Designing a helical minibinder against NusG

A phenylalanine on a loop of the transcription termination/antitermination protein NusG lay in the middle of the site studied here. On one side of it ran a helix bearing hydrophobic and charged side chains, and on the other lay strands presenting a histidine and a tyrosine. The binder was a 68-residue miniprotein that addressed this surface with two helices. All structures and binding outcomes described here were computational predictions, and none came from an assay.

Target sequence: MSEEVGAKRWYAVHTYSGYENKVKKNLEKRVESMNMTEQIFRVVIPEEEETQVKDGKAKTTVKKTFPGYVLVELIMTDESWYVVRNTPGVTGFVGSAGAGSKPNPLLPEEVRFILKQMGLKEKTIDVELEVGEQVRIKSGPFANQVGEVQEIETDKFKLTVLVDMFGRETPVEVEFDQIEKL

Starting binder sequence: SEELEDLFIYARILARIFEDIYERYVEGGGHFNEDLMEQFRNFIRSLKSFRKRLERFLERLREEEAQQ

Here is the predicted structure of the unmutated complex.
């Protein structure tokens, strides 16, 4: 069984070594200038944190998980393929076996792994958020406040977080995309 | 375990990367040009990161056994 034509999928794109940031920037710019915002969506460079100890000091740095590769979320069409392929620094899509064949998208579990390593999540989380969990509010009047999840209303995409305000626990209602797990 | 599943997925991505390198090698007529050499060096860097993850996983298993 194949997925429907026009489905939004993630693809791996190979770049010249060291060009990942340039490709991301250039592709994002071309998406805007060529009015491709409904076909090409996110461009990410797989990265992870690495802790190094040097001279007895622990230092956390960010490094590329897969150097020379960029992930692009897009609806695969001749047009979107062409725009990506002709972005300076792109050498091709991964999985374009045989001349002219469409590349295979990344598997869902592969995408989840890569985004997880970067601390990124799909917009439609939150099977993984539970009552009693500590979260930080990212935006709104309570930005940067930390609190405990008291109630989750998945049907309404809302949750109640108990925030400590001057020694009093205050319930605040926030949306799922306004929080991050600690 | 979730950590073992992540290692499995990491390994599968690495296999796809190696396959990509091999396909480019074949398309290039069986030669390693400078771009392909650098792609292979990058693959080695990714393998080193994977090795560190495997070692950490084994260390965690030892810690769990010591706590039983």
């Amino acid at each position: 069984m194949s997925e429907e034509v026009g489905a939004k999928r993630w693809y791996a794109v190979h770049t010249y070594s060291g060009y990942e940031n340039k490709v991301k920037k250039n592709l994002e710019k071309r998406v805007e200038s060529m009015n491709m915002t409904e076909q090409i969506f996110r461009v990410v460079i797989p990265e992870e944190e690495e802790t190094q100890v040097k001279d007895g000091k622990a230092k956390t740095t960010v490094k590329k998980t897969f150097p020379g590769y960029v992930l692009v979320e897009l609806i695969m069409t001749d047009e979107s393929w062409y725009v990506v392929r002709n972005t300076p620094g792109v050498t091709g899509f991964v999985g374009s076996a045989g001349a002219g064949s469409k590349p295979n998208p990344l598997l869902p579990e592969e995408v989840r792994f890569i985004l997880k390593q970067m601390g990124l999540k799909e917009k439609t989380i939150d099977v993984e958020l539970e009552v009693g969990e500590q979260v930080r509010i990212k935006s709104g009047p309570f930005a940067n406040q930390v609190g405990e999840v008291q109630e989750i209303e998945t049907d309404k995409f809302k949750l109640t977080v108990l925030v400590d305000m001057f020694g009093r626990e205050t319930p605040v209602e926030v949306e799922f995309d306004q929080i991050e797990k600690l | 375990s979730e950590e073992l599943e992540d290692l499995f997925i990491y390994a599968r991505i690495l296999a796809r990367i190696f396959e990509d390198i091999y396909e480019r090698y074949v398309e290039g007529g069986g030669h390693f040009n400078e771009d392909l050499m650098e792609q292979f060096r990058n693959f080695i860097r990714s393998l080193k990161s994977f090795r560190k993850r495997l070692e950490r996983f084994l260390e965690r298993l030892r810690e769990e056994e010591a706590q039983q």

In the starting model, the binder's first helix set Ile9, Tyr10, Ile13, Leu14 and Ile17 against the patch around the target's Phe66 and Phe113. Its second helix made mostly polar contacts, from the target's Tyr16 and Ser17 across to Glu48 and Glu50. Each round tested one mutation in the running best, which at first was the starting design.

Round 1. The binder with Q39L was predicted to bind NusG less avidly than the running best. Gln39, on the second helix, had rested against the target's His14 and hydrogen-bonded to its Tyr69. Leucine kept the packing but could not form the hydrogen bond, which suggested that this spot needed a polar group. Elsewhere, the binder's Arg45 gained contact with the target's Pro67, while its Arg12 lost a salt bridge to Glu110 and its Asp35 left Tyr16. The mutation was dropped.

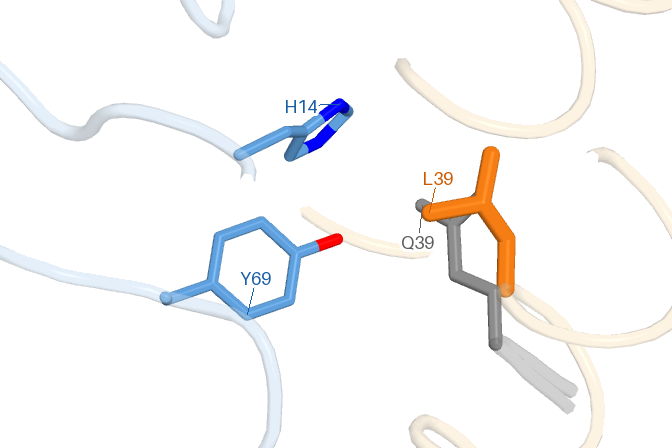
Q39L is shown beside the target's His14 and Tyr69, with the old side chain gray, the new one orange and target residues blue. Throughout, dashed lines are the polar contacts of just the one model drawn; the text goes by what most predictions agree on, which may be fewer bonds.

Round 2. Were E38A adopted, the model indicated, the target would be held about equally tightly. Glu38, on the second helix, had packed against the target's Ser17 and hydrogen-bonded to it, whereas alanine only grazed it. The binder's Gln39 meanwhile gained a hydrogen bond to the target's His14. Either the bond to Ser17 was worth little or the new one offset its loss. Glu38 stayed.

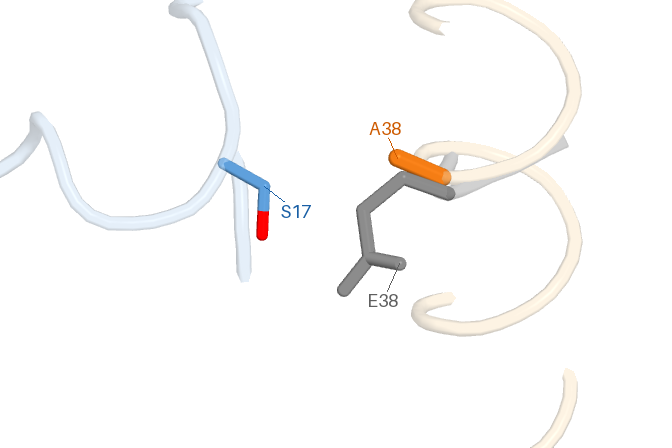
E38A is shown with the target's Ser17.

Round 3. Predicted binding after K52Q was essentially unchanged. Lys52, farther along the second helix, had formed a salt bridge with the target's Glu50, and neutral glutamine found no lasting partner. Exposed salt bridges often contribute little, because water solvates the separated charges well, and that may have applied here. Lys52 was retained.

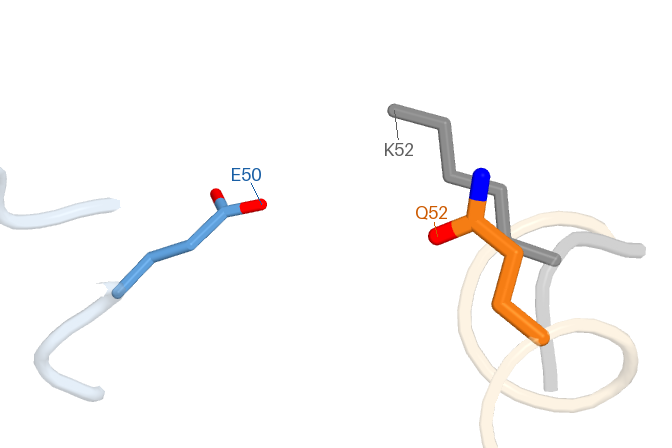
K52Q is shown with the target's Glu50.

Round 4. The binder carrying R45E roughly matched the running best in predicted binding. Arg45, on the second helix, had made no stable contact with the target. Reversing its charge produced a salt bridge with the target's Lys63, while the binder's Arg12 stopped packing against Glu109. The new ion pair brought no evident net benefit, and the mutation was not kept.

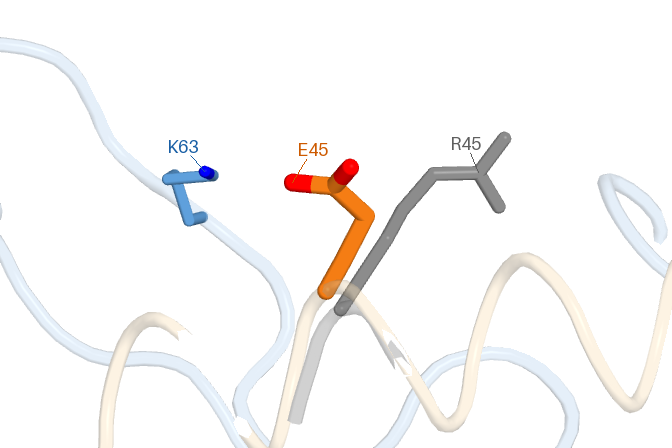
R45E is shown with the target's Lys63.

Round 5. The computed expectation was that I17N weakened binding. Ile17, on the first helix, had lain against both Phe66 and Tyr69 of the target, while asparagine reached only Tyr69. The likely cost was twofold: hydrophobic contact with Phe66 disappeared, and an amide that is favorably solvated in water was placed against an aromatic surface. Ile17 stayed.

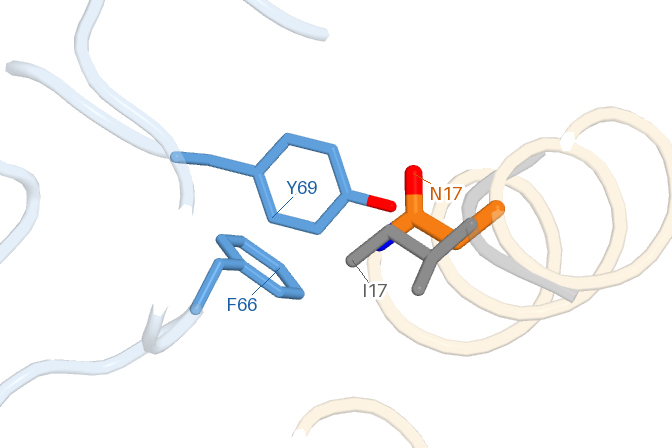
I17N is shown with the target's Phe66 and Tyr69.

Round 6. When Q39D was introduced into the running best, predicted binding improved. Aspartate gave up glutamine's packing on the target's His14 and its hydrogen bond to Tyr69, and hydrogen-bonded to His14 instead. A carboxylate is a strong acceptor for a histidine ring's NH, which plausibly explained the gain. The binder's Asp20 also settled against the target's Tyr69, and its Glu38 lost the hydrogen bond to Ser17. This design became the running best.

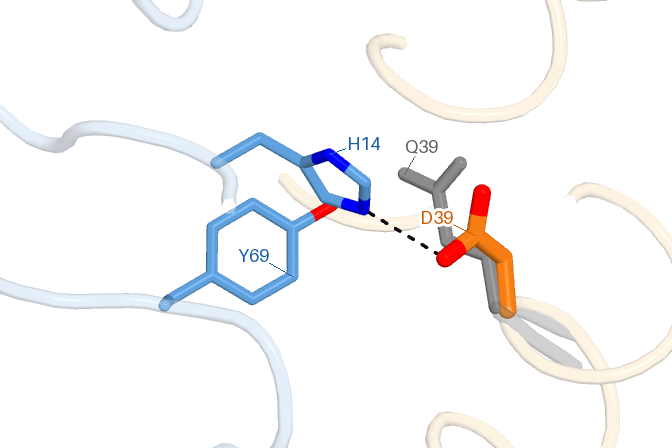
Q39D is shown with the target's His14 and Tyr69.

Round 7. The binder with K48E was expected to bind about as avidly as the running best, which now contained Asp39. At this position on the second helix, neither lysine nor glutamate made a persistent contact with the target. Even a charge reversal apparently mattered little away from the interface. The binder kept Lys48.

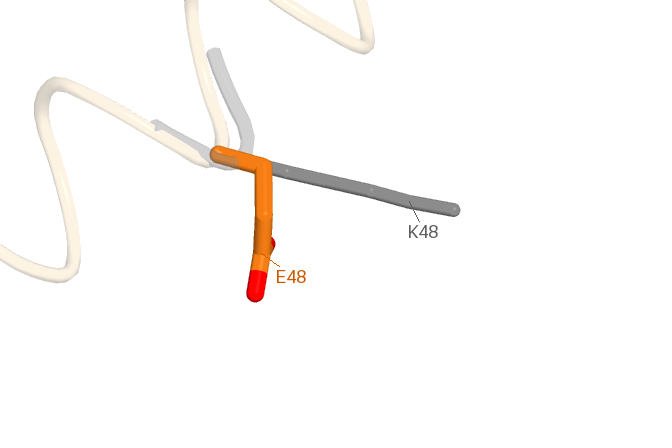
K48E is shown alone, with no target residue close enough to be drawn.

Round 8. Had K52R been adopted, the predicted hold on the target would have been about as tight. Arginine preserved the positive charge but not lysine's salt bridge to the target's Glu50, and it lay near the like-charged Lys63. Elsewhere, the binder's Arg24 gained a hydrogen bond to the target's Tyr69. As in round 3, the bridge to Glu50 seemed dispensable. The running best was left as it was.

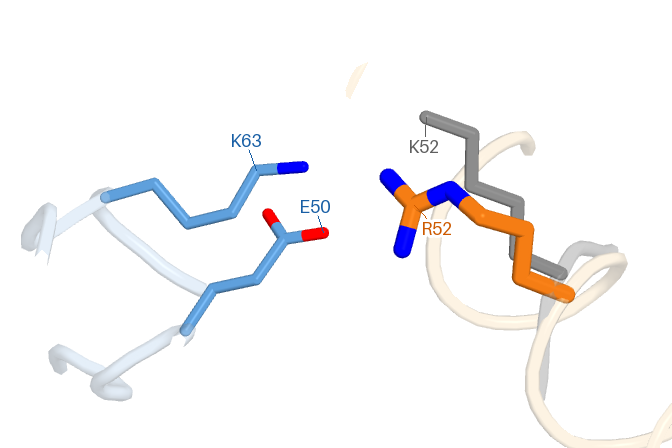
K52R is shown with the target's Glu50 and Lys63.

Round 9. Binding after I9V was, by prediction, about the same. Ile9, on the first helix, had packed against Glu109, Glu110 and Phe113 on the target's helix. Valine, one carbon smaller, reached the same residues, so the extra carbon appeared unnecessary. The hydrogen bond from the binder's Arg24 to the target's Tyr69 appeared again. Ile9 was retained.

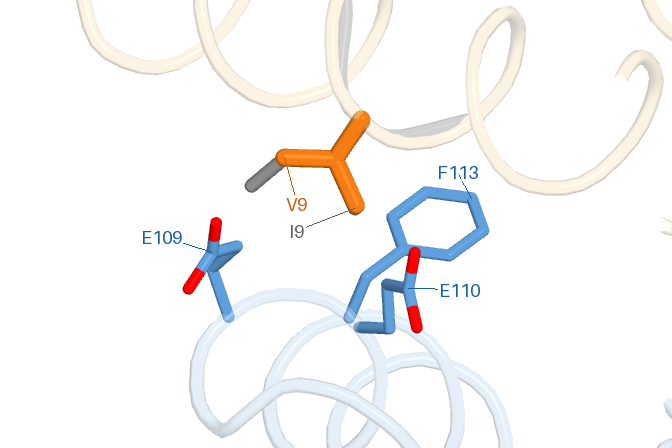
I9V is shown with the target's Glu109, Glu110 and Phe113.

Round 10. The version carrying D35M was modelled as level with the running best. Asp35, early in the second helix, had rested against the target's Tyr16, and methionine did likewise. The binder's Arg24 again bonded to the target's Tyr69, and its Glu38 recovered the bond to Ser17. Since an acidic and a hydrophobic side chain served similarly, this contact seemed undemanding. Asp35 stayed.

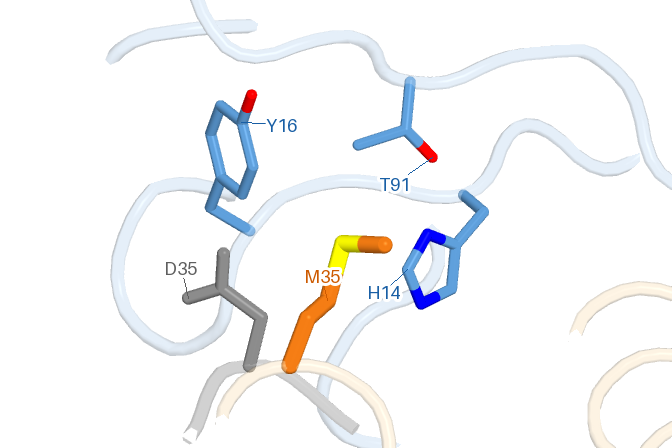
D35M is shown with the target's His14, Tyr16 and Thr91.

Round 11. The prediction was that I9T left binding about where it had been. Like isoleucine and valine, threonine packed against the target's Glu109, Glu110 and Phe113. The binder's Arg12 gained contact with the target's Leu107, and its Arg24 bonded to Tyr69. All three side chains tried at position 9 branch at the beta carbon, so shape may have mattered more than hydrophobicity in this partly polar setting. The mutation was not kept.

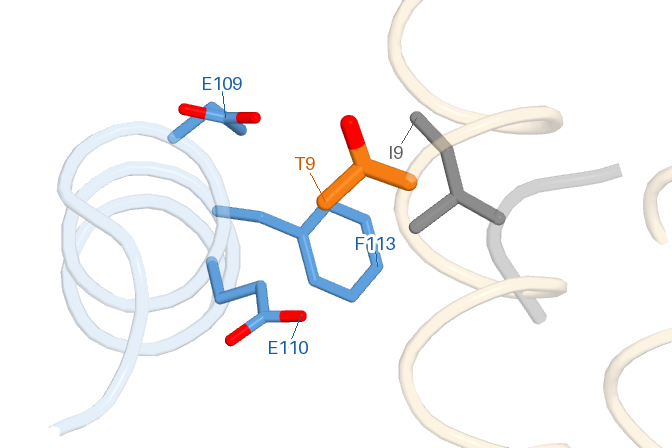
I9T is shown with the target's Glu109, Glu110 and Phe113.

Round 12. When D20N was introduced, computed binding was left essentially unchanged. Asp20, on the first helix, had hydrogen-bonded to the target's Tyr69 and packed against Tyr69 and Val94. Asparagine preserved the hydrogen bond and the Val94 contact but not the packing on Tyr69, while the binder's Arg24 came to rest on the target's Thr91. A neutral hydrogen-bonding group apparently sufficed here. Asp20 remained.

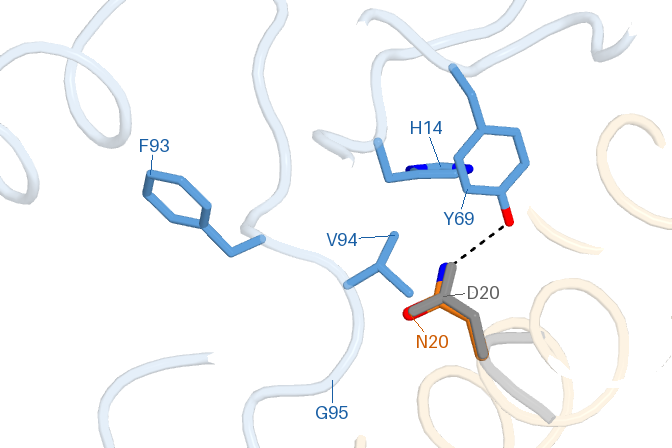
D20N is shown with the target's His14, Tyr69, Phe93, Val94 and Gly95.

Round 13. The binder with D39N was predicted to bind less avidly than the running best. Asparagine kept aspartate's hydrogen bond to the target's His14, and also packed on that ring and bonded to Tyr69, although the binder's Asp20 lost its packing on Tyr69. A richer set of contacts at position 39 therefore did not mean a better design. Because the two side chains are nearly the same size, the negative charge was the likeliest advantage, consistent with aspartate also surpassing glutamine, and glutamine surpassing leucine. Asp39 stayed.

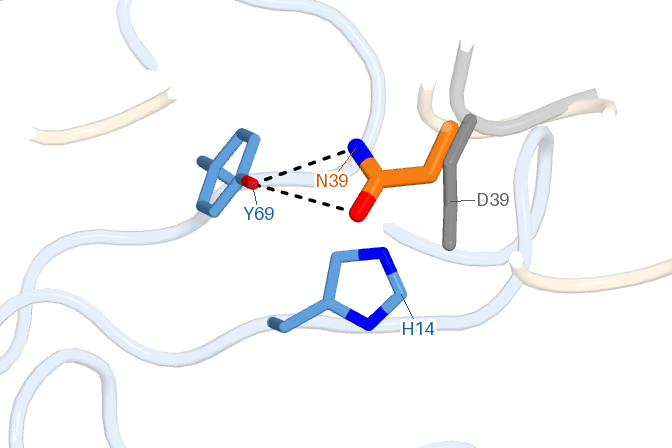
D39N is shown with the target's His14 and Tyr69.

Round 14. With R16S adopted, the target would have been held about equally tightly, according to the model. The binder's Arg16, on the first helix, had packed against the target's Glu110 and formed a salt bridge with it. The much shorter serine made no steady contact, and the binder's Arg24 once more bonded to the target's Tyr69. The loss may have been tolerated because the binder's Arg12 also paired with Glu110. Arg16 was retained.

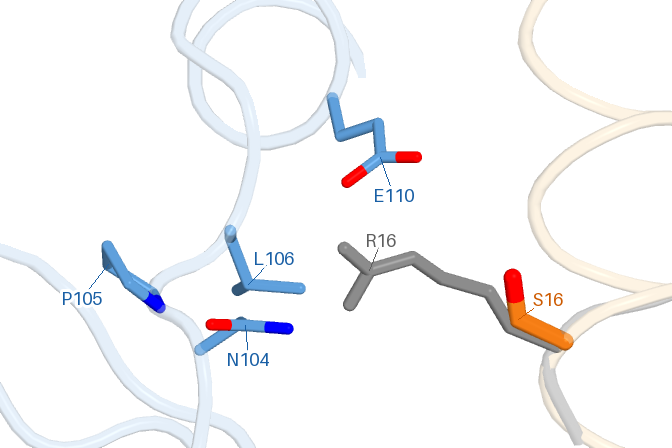
R16S is shown with the target's Asn104, Pro105, Leu106 and Glu110.

Round 15. Predicted binding after Y10F was improved. Tyr10, on the first helix, had packed against the target's Phe66 and Phe113, and phenylalanine kept the same partners. The binder's Ser49 also gained a hydrogen bond to the target's Glu48. The ring's contacts did not by themselves explain the gain. One reasonable inference was that the tyrosine hydroxyl, which had no hydrogen-bond partner on the target, was costly to remove from water. Phe10 joined Asp39 in the new running best.

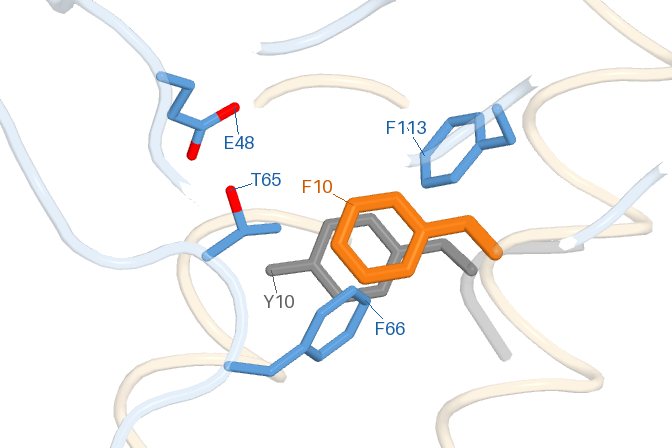
Y10F is shown with the target's Glu48, Thr65, Phe66 and Phe113.

Round 16. The binder carrying R45E, now alongside Phe10 and Asp39, matched the running best in the prediction. Arg45 had only brushed the target's Pro67. As in round 4, glutamate formed a salt bridge with the target's Lys63, and the binder's Arg12 lost its packing on Glu109. The same exchange had thus brought no clear benefit in two backgrounds, and Arg45 stayed.

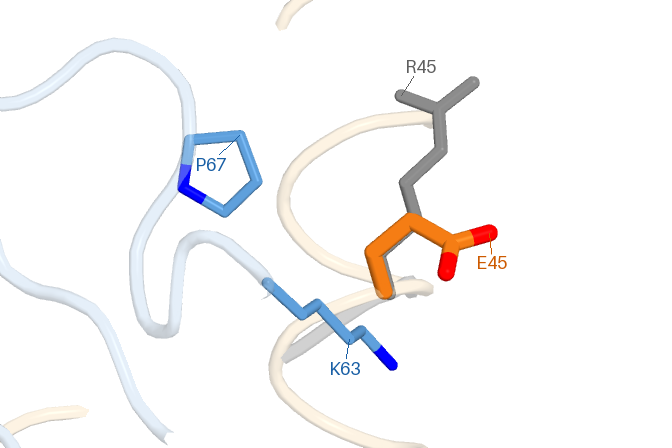
R45E is shown with the target's Lys63 and Pro67.

Round 17. The computed verdict was that E27A left binding much the same. Glu27, near the end of the first helix, had made only glancing contact with the target's Ser96, and alanine made no lasting contact at all. There was presumably little to lose at this margin of the site. The mutation was not carried forward.

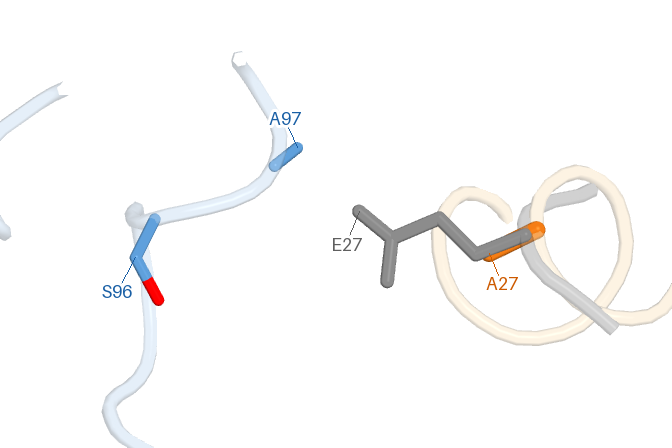
E27A is shown with the target's Ser96 and Ala97.

Round 18. When R53F was introduced, predicted binding stayed essentially level. Arg53, on the second helix, had formed a salt bridge with the target's Glu48 and a hydrogen bond with Gln117. Phenylalanine instead packed against the target's Phe113 and Gln117. The binder's Glu38 regained its bond to Ser17 and its Arg45 packed on Pro67, while its Arg12 lost packing on Glu109. New nonpolar contact seemed to offset the lost polar bonds, and Arg53 was kept.

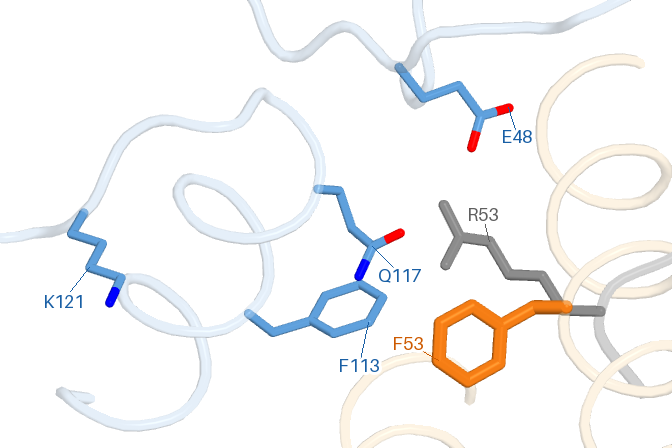
R53F is shown with the target's Glu48, Phe113, Gln117 and Lys121.

The best design overall was that of round 15, which differed from the start only by Q39D and Y10F. It was predicted to bind far better than the starting design, and its interface was modelled with confidence.

Final binder sequence: SEELEDLFIFARILARIFEDIYERYVEGGGHFNEDLMEDFRNFIRSLKSFRKRLERFLERLREEEAQQ

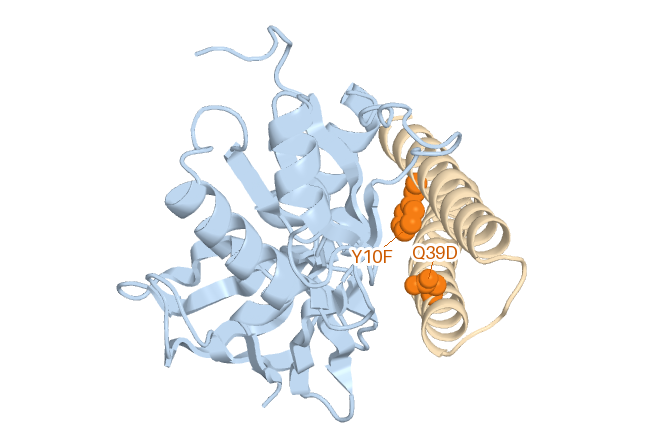
The final complex is shown with the target pale blue, the binder pale orange and the side chains that differ from the start as orange spheres.

The predictions favored a binder that covered the target's Phe66 and Phe113 with nonpolar side chains. Phenylalanine was preferred to tyrosine at binder position 10, and isoleucine to asparagine at position 17. The binder's Ile13 lay centrally in this patch, though it was never varied. Position 9, toward the edge, accepted isoleucine, valine or threonine.

The other clear preference was for aspartate at binder position 39, facing the target's His14, where the neutral side chains tried all fared less well. Nearby, position 20 hydrogen-bonded to the target's Tyr69 as either aspartate or asparagine.

Around these contacts, the mutations tried at binder positions 16, 27, 35, 38, 45, 48, 52 and 53 made little predicted difference one at a time, even when they made or broke a salt bridge. The predictions thus favored a hydrophobic center and a carboxylate beside His14. They argued against placing polar groups at positions 10 and 17, removing the charge at position 39, or relying on extra ion pairs at the rim.